A phenylalanine in the middle of a strand is the most distinctive feature of this site, with greasy neighbours along the strand and charged residues around its edges. It belongs to the NadR/Ttd14 AAA domain-containing protein from Capnocytophaga, of which the sequence here may be a single domain. The binder is a 76-residue minibinder. Everything below rests on computer-predicted structures, judged at the modelled interface, and nothing was measured.

Target sequence: MEKTLAQRESDLKRIVFIGPECTGKTTLSRILAERYQTVWVEEYMRTYLQHKWDTQHLTCTPDDLLPIARGQIALENKRIEQANKVLFCDTCLLELMIYSYLYYGYCDPLIEHAALAHHYDAIFLTYIDVPWQADDLRDKPYERESVFTFFQKQLDDRV

Starting binder: MEEEEEEEFEFDGLDVYFEKDPDGGDVRVIFIARFDDEDGPHLYPSISSKDPEAALRVLDRFIEALLRRDEERRRQ

Predicted starting complex, target first:
């Protein structure tokens, strides 16, 4: 495993939220960090891609995923040193690996190796519990469902 | 009696069920956390971003059990 993708050793607990976009991962991570008087790890991919769009007007490509993985782990490694008993993570490399397979049909072996080797004391899969008002789902029902089903299958195969 | 050192809520695992609305609605995630695995899983309400207080109550119970188990191990 590449050293920049390795988790810093810690006796603290790591709890991670993964799942499709807009499923509450960030809100849960932030609120729980406040409740347990600790810190949380933001999703670095969002920051990275927003900056890329703002400066280059380009979207994500497969070549972005390794820098995103390195940045995500650097952030997690910084936060674990600031954490109190438990660290709440908004995403992990397992989610990035799933994203890569879903959108590109393959994953960088460095990312996949690290994603499968990383340790989290709990992994929660989230989804949007949108009211049964089909209007919201009609705009994006198939894409959202396909992403969720893909996450489910990846977890079933590995967890 | 040795099982009691692992507290009342001995965490045995987390089963995740996905329930699809038969009318084509959203997929709900139903978490079943197993405690004191005498006879099988215990049912818990699904975690939902729309009802954050319910999600937080389920997560609090799990997190507190996890942290308590860790503290007891450190005292050995």
């Amino acid at each position: 495993m590449e050293k920049t993708l390795a988790q810093r050793e810690s006796d603290l607990k790591r709890i991670v939220f993964i799942g499709p976009e807009c499923t509450g991962k960030t809100t849960l991570s932030r609120i729980l960090a406040e409740r347990y008087q600790t810190v949380w790890v933001e999703e670095y991919m969002r920051t990275y891609l927003q900056h890329k769009w703002d400066t280059q007007h380009l979207t994500c490509t497969p070549d972005d995923l390794l820098p995103i993985a390195r940045g995500q782990i650097a952030l997690e490694n910084k936060r674990i040193e600031q954490a109190n008993k438990v660290l709440f993570c908004d995403t992990c490399l397992l989610e990035l690996m799933i994203y890569s397979y879903l959108y590109y049909g393959y994953c960088d072996p460095l990312i996949e190796h690290a994603a499968l080797a990383h340790h989290y004391d709990a992994i929660f899969l989230t989804y949007i519990d949108v009211p049964w008002q089909a209007d919201d789902l009609r705009d994006k029902p198939y894409e959202r469902e396909s992403v969720f089903t893909f996450f489910q299958k990846q977890l079933d195969d590995r967890v | 009696m040795e099982e009691e050192e692992e507290e009342e809520f001995e965490f045995d695992g987390l089963d995740v069920y996905f329930e699809k609305d038969p009318d084509g609605g959203d997929v709900r995630v139903i978490f079943i956390a197993r405690f004191d695995d005498e006879d099988g899983p215990h049912l818990y309400p699904s975690i939902s971003s729309k009802d954050p207080e319910a999600a937080l109550r389920v997560l609090d119970r799990f997190i507190e059990a996890l942290l308590r188990r860790d503290e007891e191990r450190r005292r050995q």

The phenylalanine is the target's Phe124, on the strand from Ala122 to Ile128. Helices carrying Leu28, Leu32 and Tyr36 lie on one side, and Gln152 and Asp156 on another; Lys13 is a basic spot near the rim. No trustworthy placement was predicted for the starting design, so what its residues touched cannot be said. It was the first parent.

Step 1 made four replacements: phenylalanine 18 to methionine and isoleucine 47 to phenylalanine, both on strands, and leucine 56 to lysine and aspartate 70 to arginine, both on the first helix. The variant ranked lower, and the parent stayed. Its placement was unreliable too, so no contact explains the drop. Lysine 56 put a charge where a greasy side chain had been, which may have hurt, but four changes at once cannot be separated.

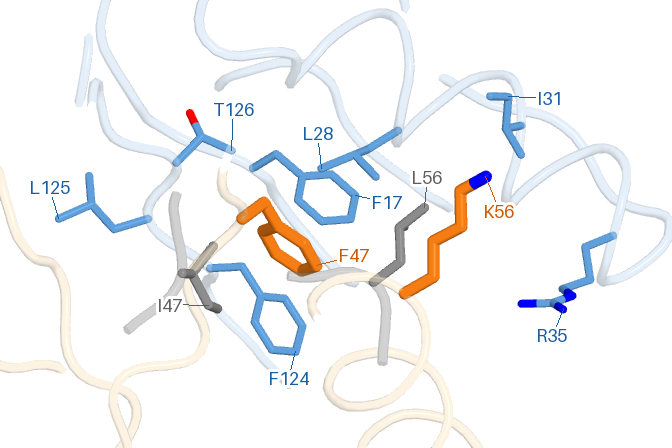
Close-up of leucine 56 to lysine and isoleucine 47 to phenylalanine, with the old side chains gray, the new ones orange and target residues, including Leu28, Phe124 and Leu125, blue. Dashes in these pictures mark polar contacts in a single prediction; the text counts only contacts that most of the models share.

Step 2 paired serine 48 to asparagine, on a strand, with phenylalanine 62 to tyrosine, on the helix. The result ranked level with the parent, which was kept. Both replacements are modest: one polar residue for another, and a hydroxyl added to an aromatic ring. Without a dependable placement, their effect on the interface stayed unknown.

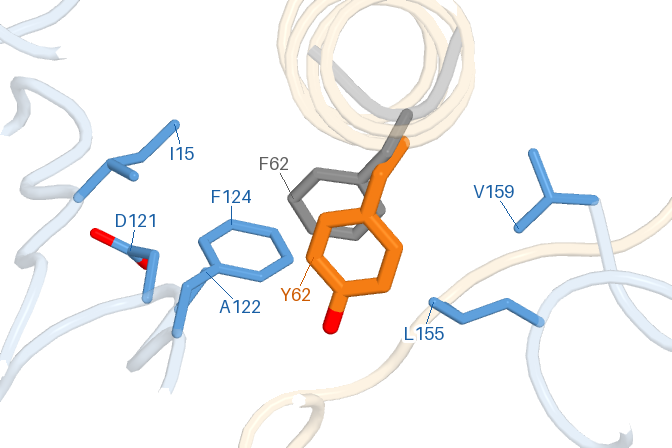
Close-up of phenylalanine 62 to tyrosine, with Ala122, Phe124 and Leu155 among the target residues drawn.

Step 3 brought together valine 27 to tyrosine and phenylalanine 31 to leucine on a strand, lysine 50 to glutamate in a loop, and leucine 66 to tyrosine on the helix. This combination ranked lower and was dropped. It reversed a charge at 50 and changed the size of three nonpolar side chains. Which of these mattered is open, since neither version had a contact that could be trusted.

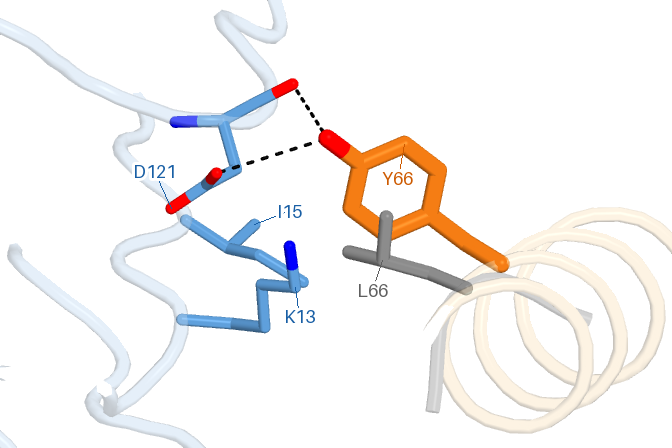
Close-up of leucine 66 to tyrosine, with the target's Lys13, Ile15 and Asp121 drawn.

In step 4, lysine 50 became phenylalanine and alanine 55, on the helix, became leucine. The variant ranked about even with its parent and was not carried forward. Both replacements added nonpolar surface, and one also removed a positive charge. No gain followed, and the uncertain placement gives no reason.

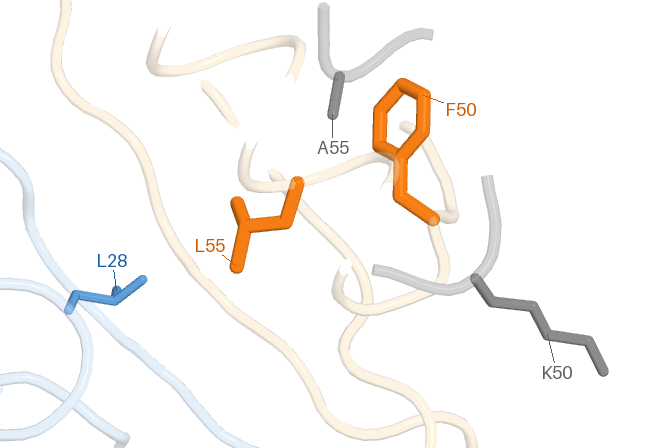
Close-up of lysine 50 to phenylalanine and alanine 55 to leucine, the old binder laid onto the new pose, with the target's Leu28 drawn.

Step 5 changed two helix leucines, leucine 59 to glutamate and leucine 67 to valine. It ranked lower, so the parent held. Glutamate is charged where leucine was greasy, a likelier source of harm than the milder trim to valine. That is inference only, because the two came together and no contacts could be read.

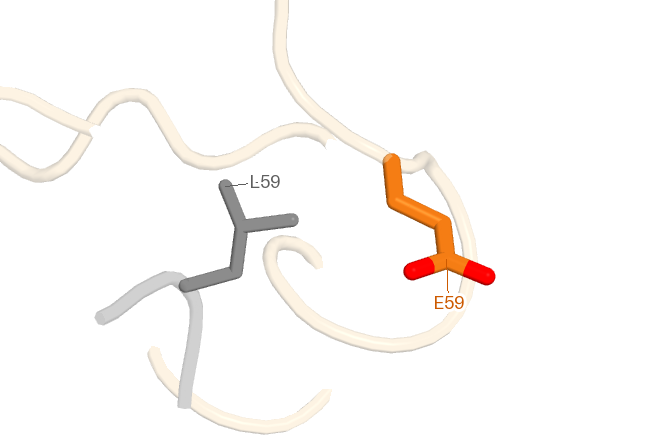
Close-up of leucine 59 to glutamate, the old binder laid onto the new pose, with no target residue near enough to be drawn.

Step 6 combined aspartate 23 to asparagine, in a loop, with leucine 66 to isoleucine, on the helix. The pair ranked level with the parent, which stayed. Asparagine removed a negative charge, while isoleucine kept position 66 greasy and much the same size. The model was again too unsure to show what either residue met.

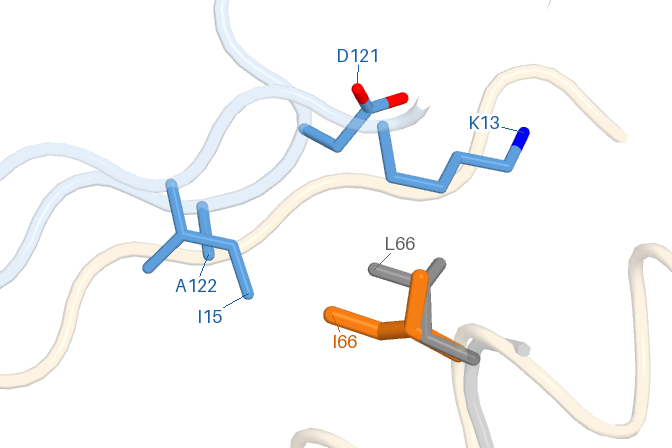
Close-up of leucine 66 to isoleucine, with Lys13, Ile15, Asp121 and Ala122 of the target drawn.

Step 7 was a single replacement, proline 45 to leucine, on a strand. It ranked lower and was set aside. Leucine is greasy and, unlike proline, has a backbone NH free to hydrogen-bond. Whether either property came into play could not be seen, as the binder was not placed with any certainty.

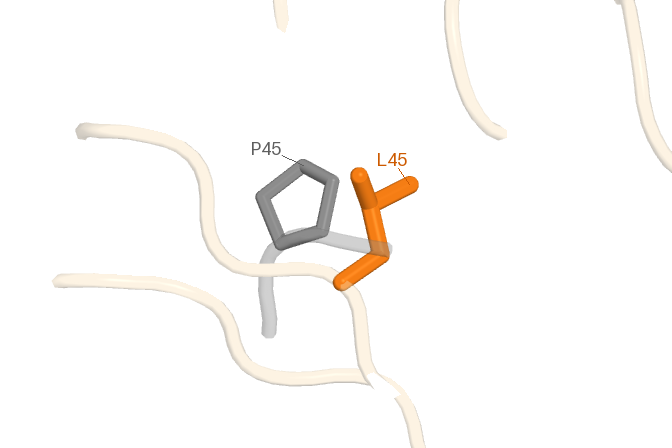
Close-up of proline 45 to leucine, with no target residue near enough to be drawn.

Step 8 replaced glutamate 64 with alanine, on the helix. The ranking did not move, and the parent was retained. The replacement removed a negative charge and most of the side chain. That suggests glutamate was not essential in this parent, though its surroundings were unresolved.

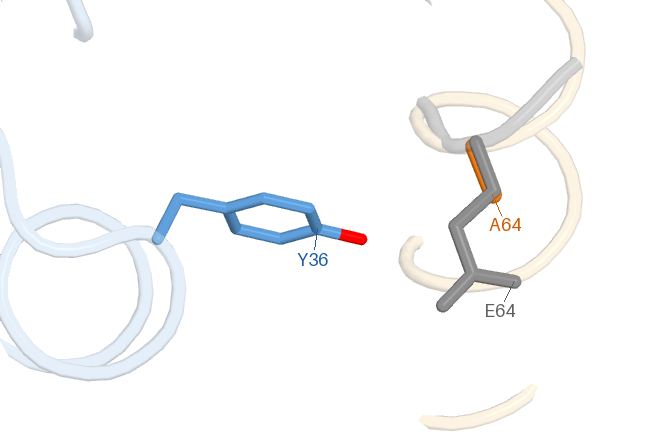
Close-up of glutamate 64 to alanine, with the target's Tyr36 drawn.

Step 9 replaced phenylalanine 35 with arginine, on a strand. It ranked higher and became the new parent, so arginine 35 was carried forward. The binder now had a placement that could be read, yet arginine 35 itself held no lasting contact with the target. The contacts therefore do not explain the gain.

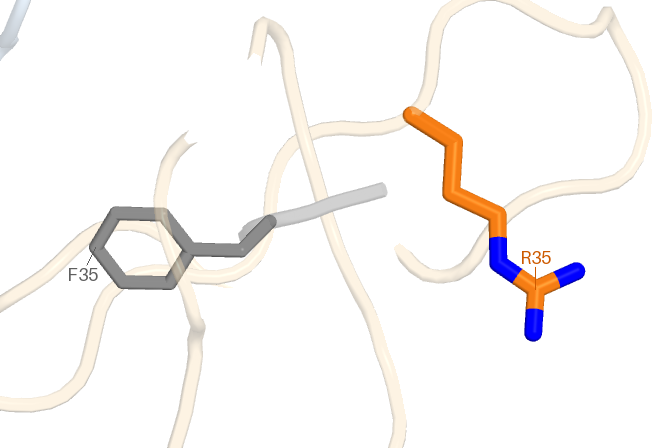
Close-up of phenylalanine 35 to arginine, the old binder laid onto the new pose, with no target residue near enough to be drawn.

Step 10 joined phenylalanine 62 to tyrosine with aspartate 70 to proline, both on the helix. The variant ranked lower, and the parent remained. In the parent, Phe62 lay against the target's Ala122 and Phe124, while Asp70 formed a salt bridge with its Lys13. The variant lost its reliable placement. Proline carries no charge to pair with Lys13, which may be part of the cause, but the tyrosine was not tested apart.

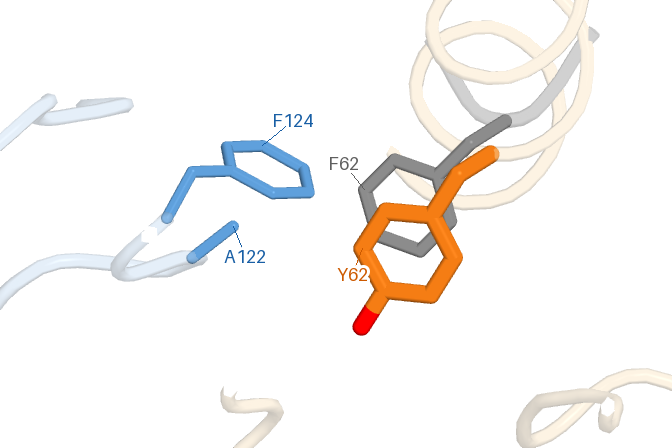
Close-up of phenylalanine 62 to tyrosine, with the target's Ala122 and Phe124 drawn.

Step 11 made isoleucine 32 arginine, on a strand, and glutamate 64 lysine, on the helix. The pair ranked higher, and both replacements entered the parent. Isoleucine 32 had only grazed Phe124. Arginine 32 lay along the target's Gln152 and formed a salt bridge with Asp156, a plausible benefit from opposite charges. Residue 64 stayed against Tyr36 as either glutamate or lysine. The binder also shifted, and Asp60 lost a salt bridge with the target's Arg35, so the gain cannot be assigned to one replacement.

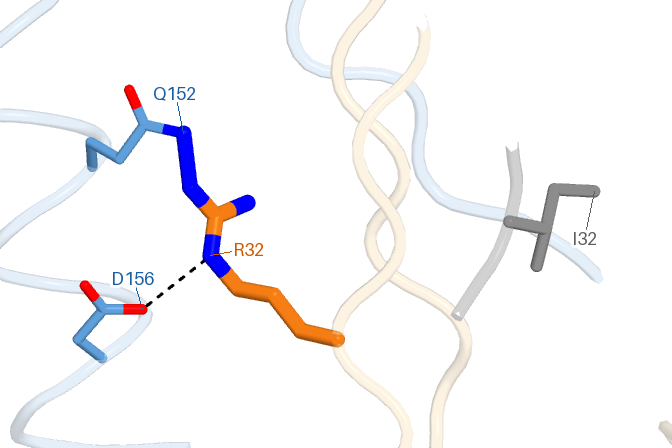
Close-up of isoleucine 32 to arginine, the old binder laid onto the new pose, with the target's Gln152 and Asp156 drawn.

Step 12 took arginine 34 to isoleucine and serine 46 to glutamate, on neighbouring strands. It ranked far lower, and the parent was kept. Arginine 34 had hydrogen-bonded to the target's backbone at Asp156 and Val159, and serine 46 had rested on Leu125. The variant had no dependable placement. Isoleucine's side chain cannot make those hydrogen bonds, which probably cost something here, though glutamate 46 arrived at the same time.

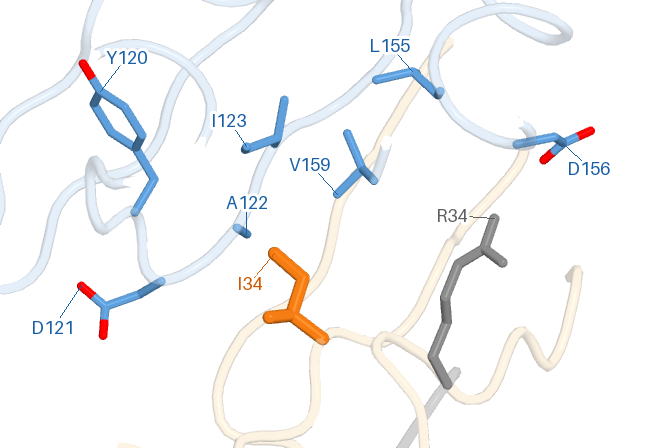
Close-up of arginine 34 to isoleucine, the variant laid onto the earlier design's pose, with Asp156 and Val159 among the target residues drawn.

Step 13 made four replacements: histidine 42 to arginine, proline 45 to leucine and serine 48 to glutamine on a strand, and isoleucine 63 to valine on the helix. Together they ranked higher, and all four were carried forward. Leucine 45 kept its place against Phe124 and its backbone pairing with Leu125, and added pairing with Ile123, which proline's missing NH may have prevented. Arginine 42 settled on Val159, glutamine 48 moved from Tyr127 to Phe148, and valine 63 kept Tyr36 and Phe88 but gave up Leu32. Elsewhere, the binder's Tyr44 gained a hydrogen bond to Asp156. The four were not separated, and leucine 45 alone had ranked lower in the starting design.

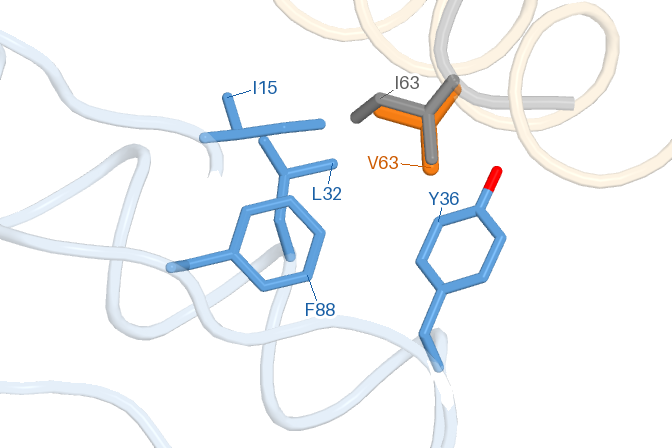
Close-up of isoleucine 63 to valine, with the target's Ile15, Leu32, Tyr36 and Phe88 drawn.

Step 14 put phenylalanine in place of leucine 59 and glutamate in place of aspartate 70, both on the helix. This ranked lower, leaving the parent unchanged. Phenylalanine 59 still met Phe17, Leu28 and Phe124 but lost Leu32, and the binder's Ile47 came away from Thr126. Glutamate 70 preserved the salt bridge with Lys13. The bulkier ring may suit this greasy pocket less well, though the pair was not split.

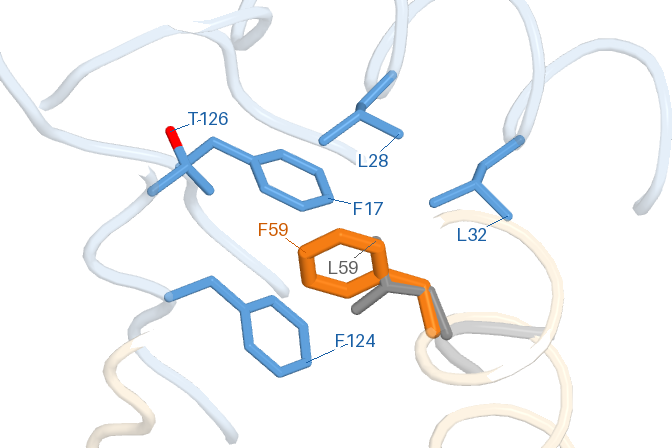
Close-up of leucine 59 to phenylalanine, with Phe17, Leu28, Leu32 and Phe124 among the target residues drawn.

Step 15 replaced serine 46 with lysine, on a strand, and valine 63 with glycine, on the helix. It ranked far lower and was discarded. Lysine 46 lay more firmly on Leu125 and Gln152 than serine had. Glycine 63 lost Phe88 and only brushed Tyr36, as might be expected without a side chain. Tyr44 also lost its hydrogen bond to Asp156, and Gln48 left Phe148. The share due to each replacement is unknown.

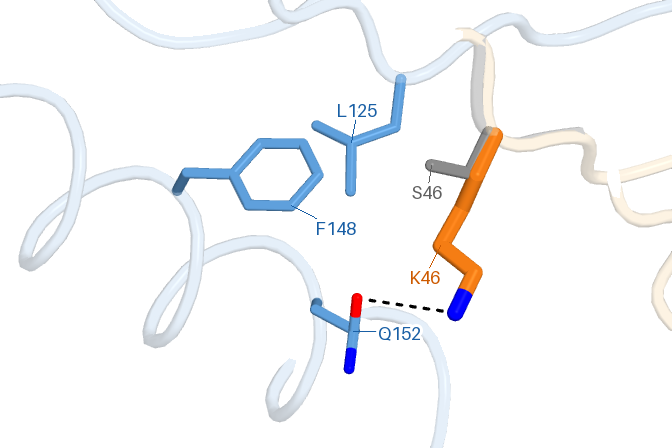
Close-up of serine 46 to lysine, with the target's Leu125, Phe148 and Gln152 drawn.

Step 16 changed leucine 43 to phenylalanine, on a strand. The two ranked about equal, so the parent stayed. Leucine's side chain had touched Ile123 lightly; phenylalanine added only equally faint touches to Asp121 and Val159. The larger aromatic surface seems to have found little to press against.

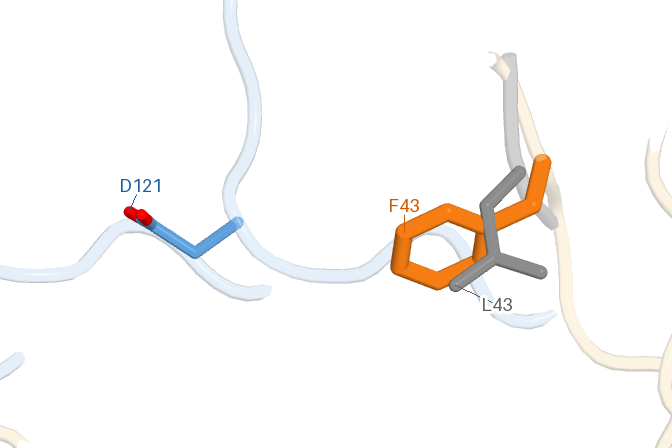
Close-up of leucine 43 to phenylalanine, with the target's Asp121 drawn.

Step 17 again paired arginine 34 to isoleucine with serine 46 to glutamate, now in the newer parent. This time the pair ranked higher, and both were carried forward. Arginine 34 had merely rested on Val159 in this parent, and isoleucine 34 held nothing steadily. Glutamate 46 lay on Leu125 and Phe148 and hydrogen-bonded to Gln152, a polar match that may have helped. Arginine 32 also gained a hydrogen bond to the backbone of Gln152, while Arg42 lost Val159 and Tyr44 lost Leu125 and Leu155. Credit remains shared.

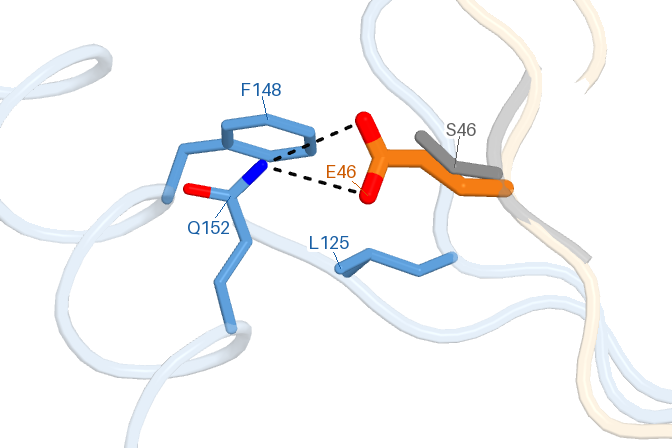
Close-up of serine 46 to glutamate, with the target's Leu125, Phe148 and Gln152 drawn.

Step 18 replaced leucine 43 with methionine. It ranked lower, and the parent held. Leucine 43 had paired backbone to backbone with Asp121 and Ile123; methionine kept only Ile123. Arginine 32 lost its contacts with Gln152, though Tyr44 gained Leu155. Both residues are nonpolar, so polarity does not explain the difference.

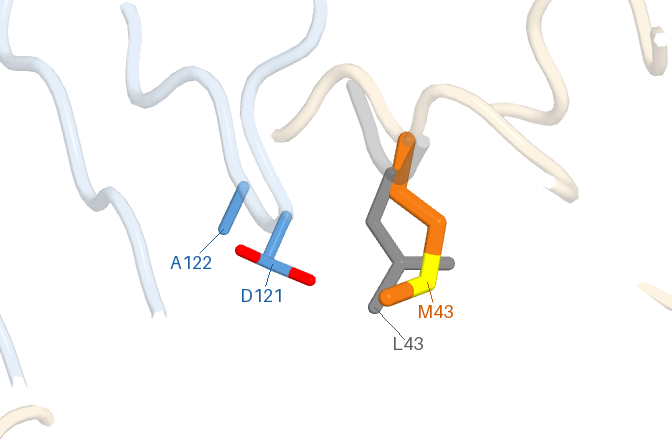
Close-up of leucine 43 to methionine, with the target's Asp121 and Ala122 drawn.

The best design overall was therefore the parent established in step 17, which ranked far higher than the starting design and had a confidently predicted interface.

Final binder: MEEEEEEEFEFDGLDVYFEKDPDGGDVRVIFRAIRDDEDGPRLYLEIQSKDPEAALRVLDRFVKALLRRDEERRRQ

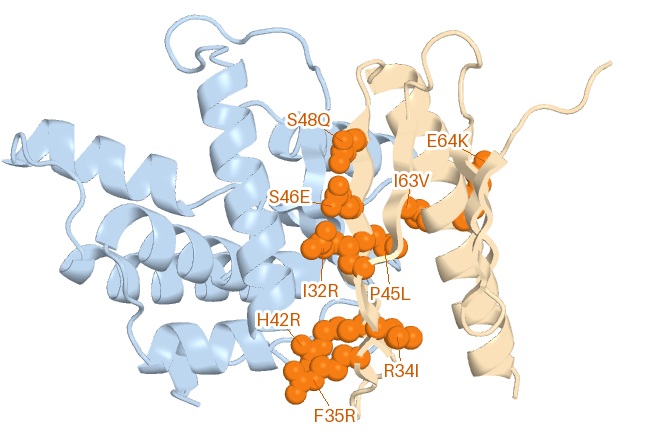
The whole final complex, with the target pale blue, the binder pale orange and the side chains that differ from the start shown as orange spheres.

For this target, the predictions favor a binder strand paired with the strand around Phe124, and a helix covering the greasy surface beside it. On the strand, residues 43, 45, 47 and 49 carry the backbone pairing. Leucine is favored at 43, where phenylalanine brought nothing and methionine ranked lower. Leucine at 45 belongs to the best design, but its value seems to depend on its surroundings. Glutamate at 46 offers Gln152 a polar partner, and arginine at 32 offers Asp156 an opposite charge, although both arrived with other changes.

On the helix, leucines 56, 59 and 66 and phenylalanine 62 meet the nonpolar surface. At 59, both glutamate and phenylalanine came in variants that ranked lower, so leucine is the safer choice. Valine at 63 covers Tyr36 and Phe88, and glycine there is best avoided, though it was never tested alone. Aspartate 70 pairs with Lys13, and arginine 74 with Asp11. Arginine, proline and glutamate at 70 all came in lower-ranking combinations, even though glutamate kept the salt bridge.

Two cautions remain. Arginine 35 ranked higher without touching the target, so contacts alone do not predict every gain. And the same pair at 34 and 46 ranked far lower in one parent and higher in another, so a replacement is worth retrying once its surroundings change.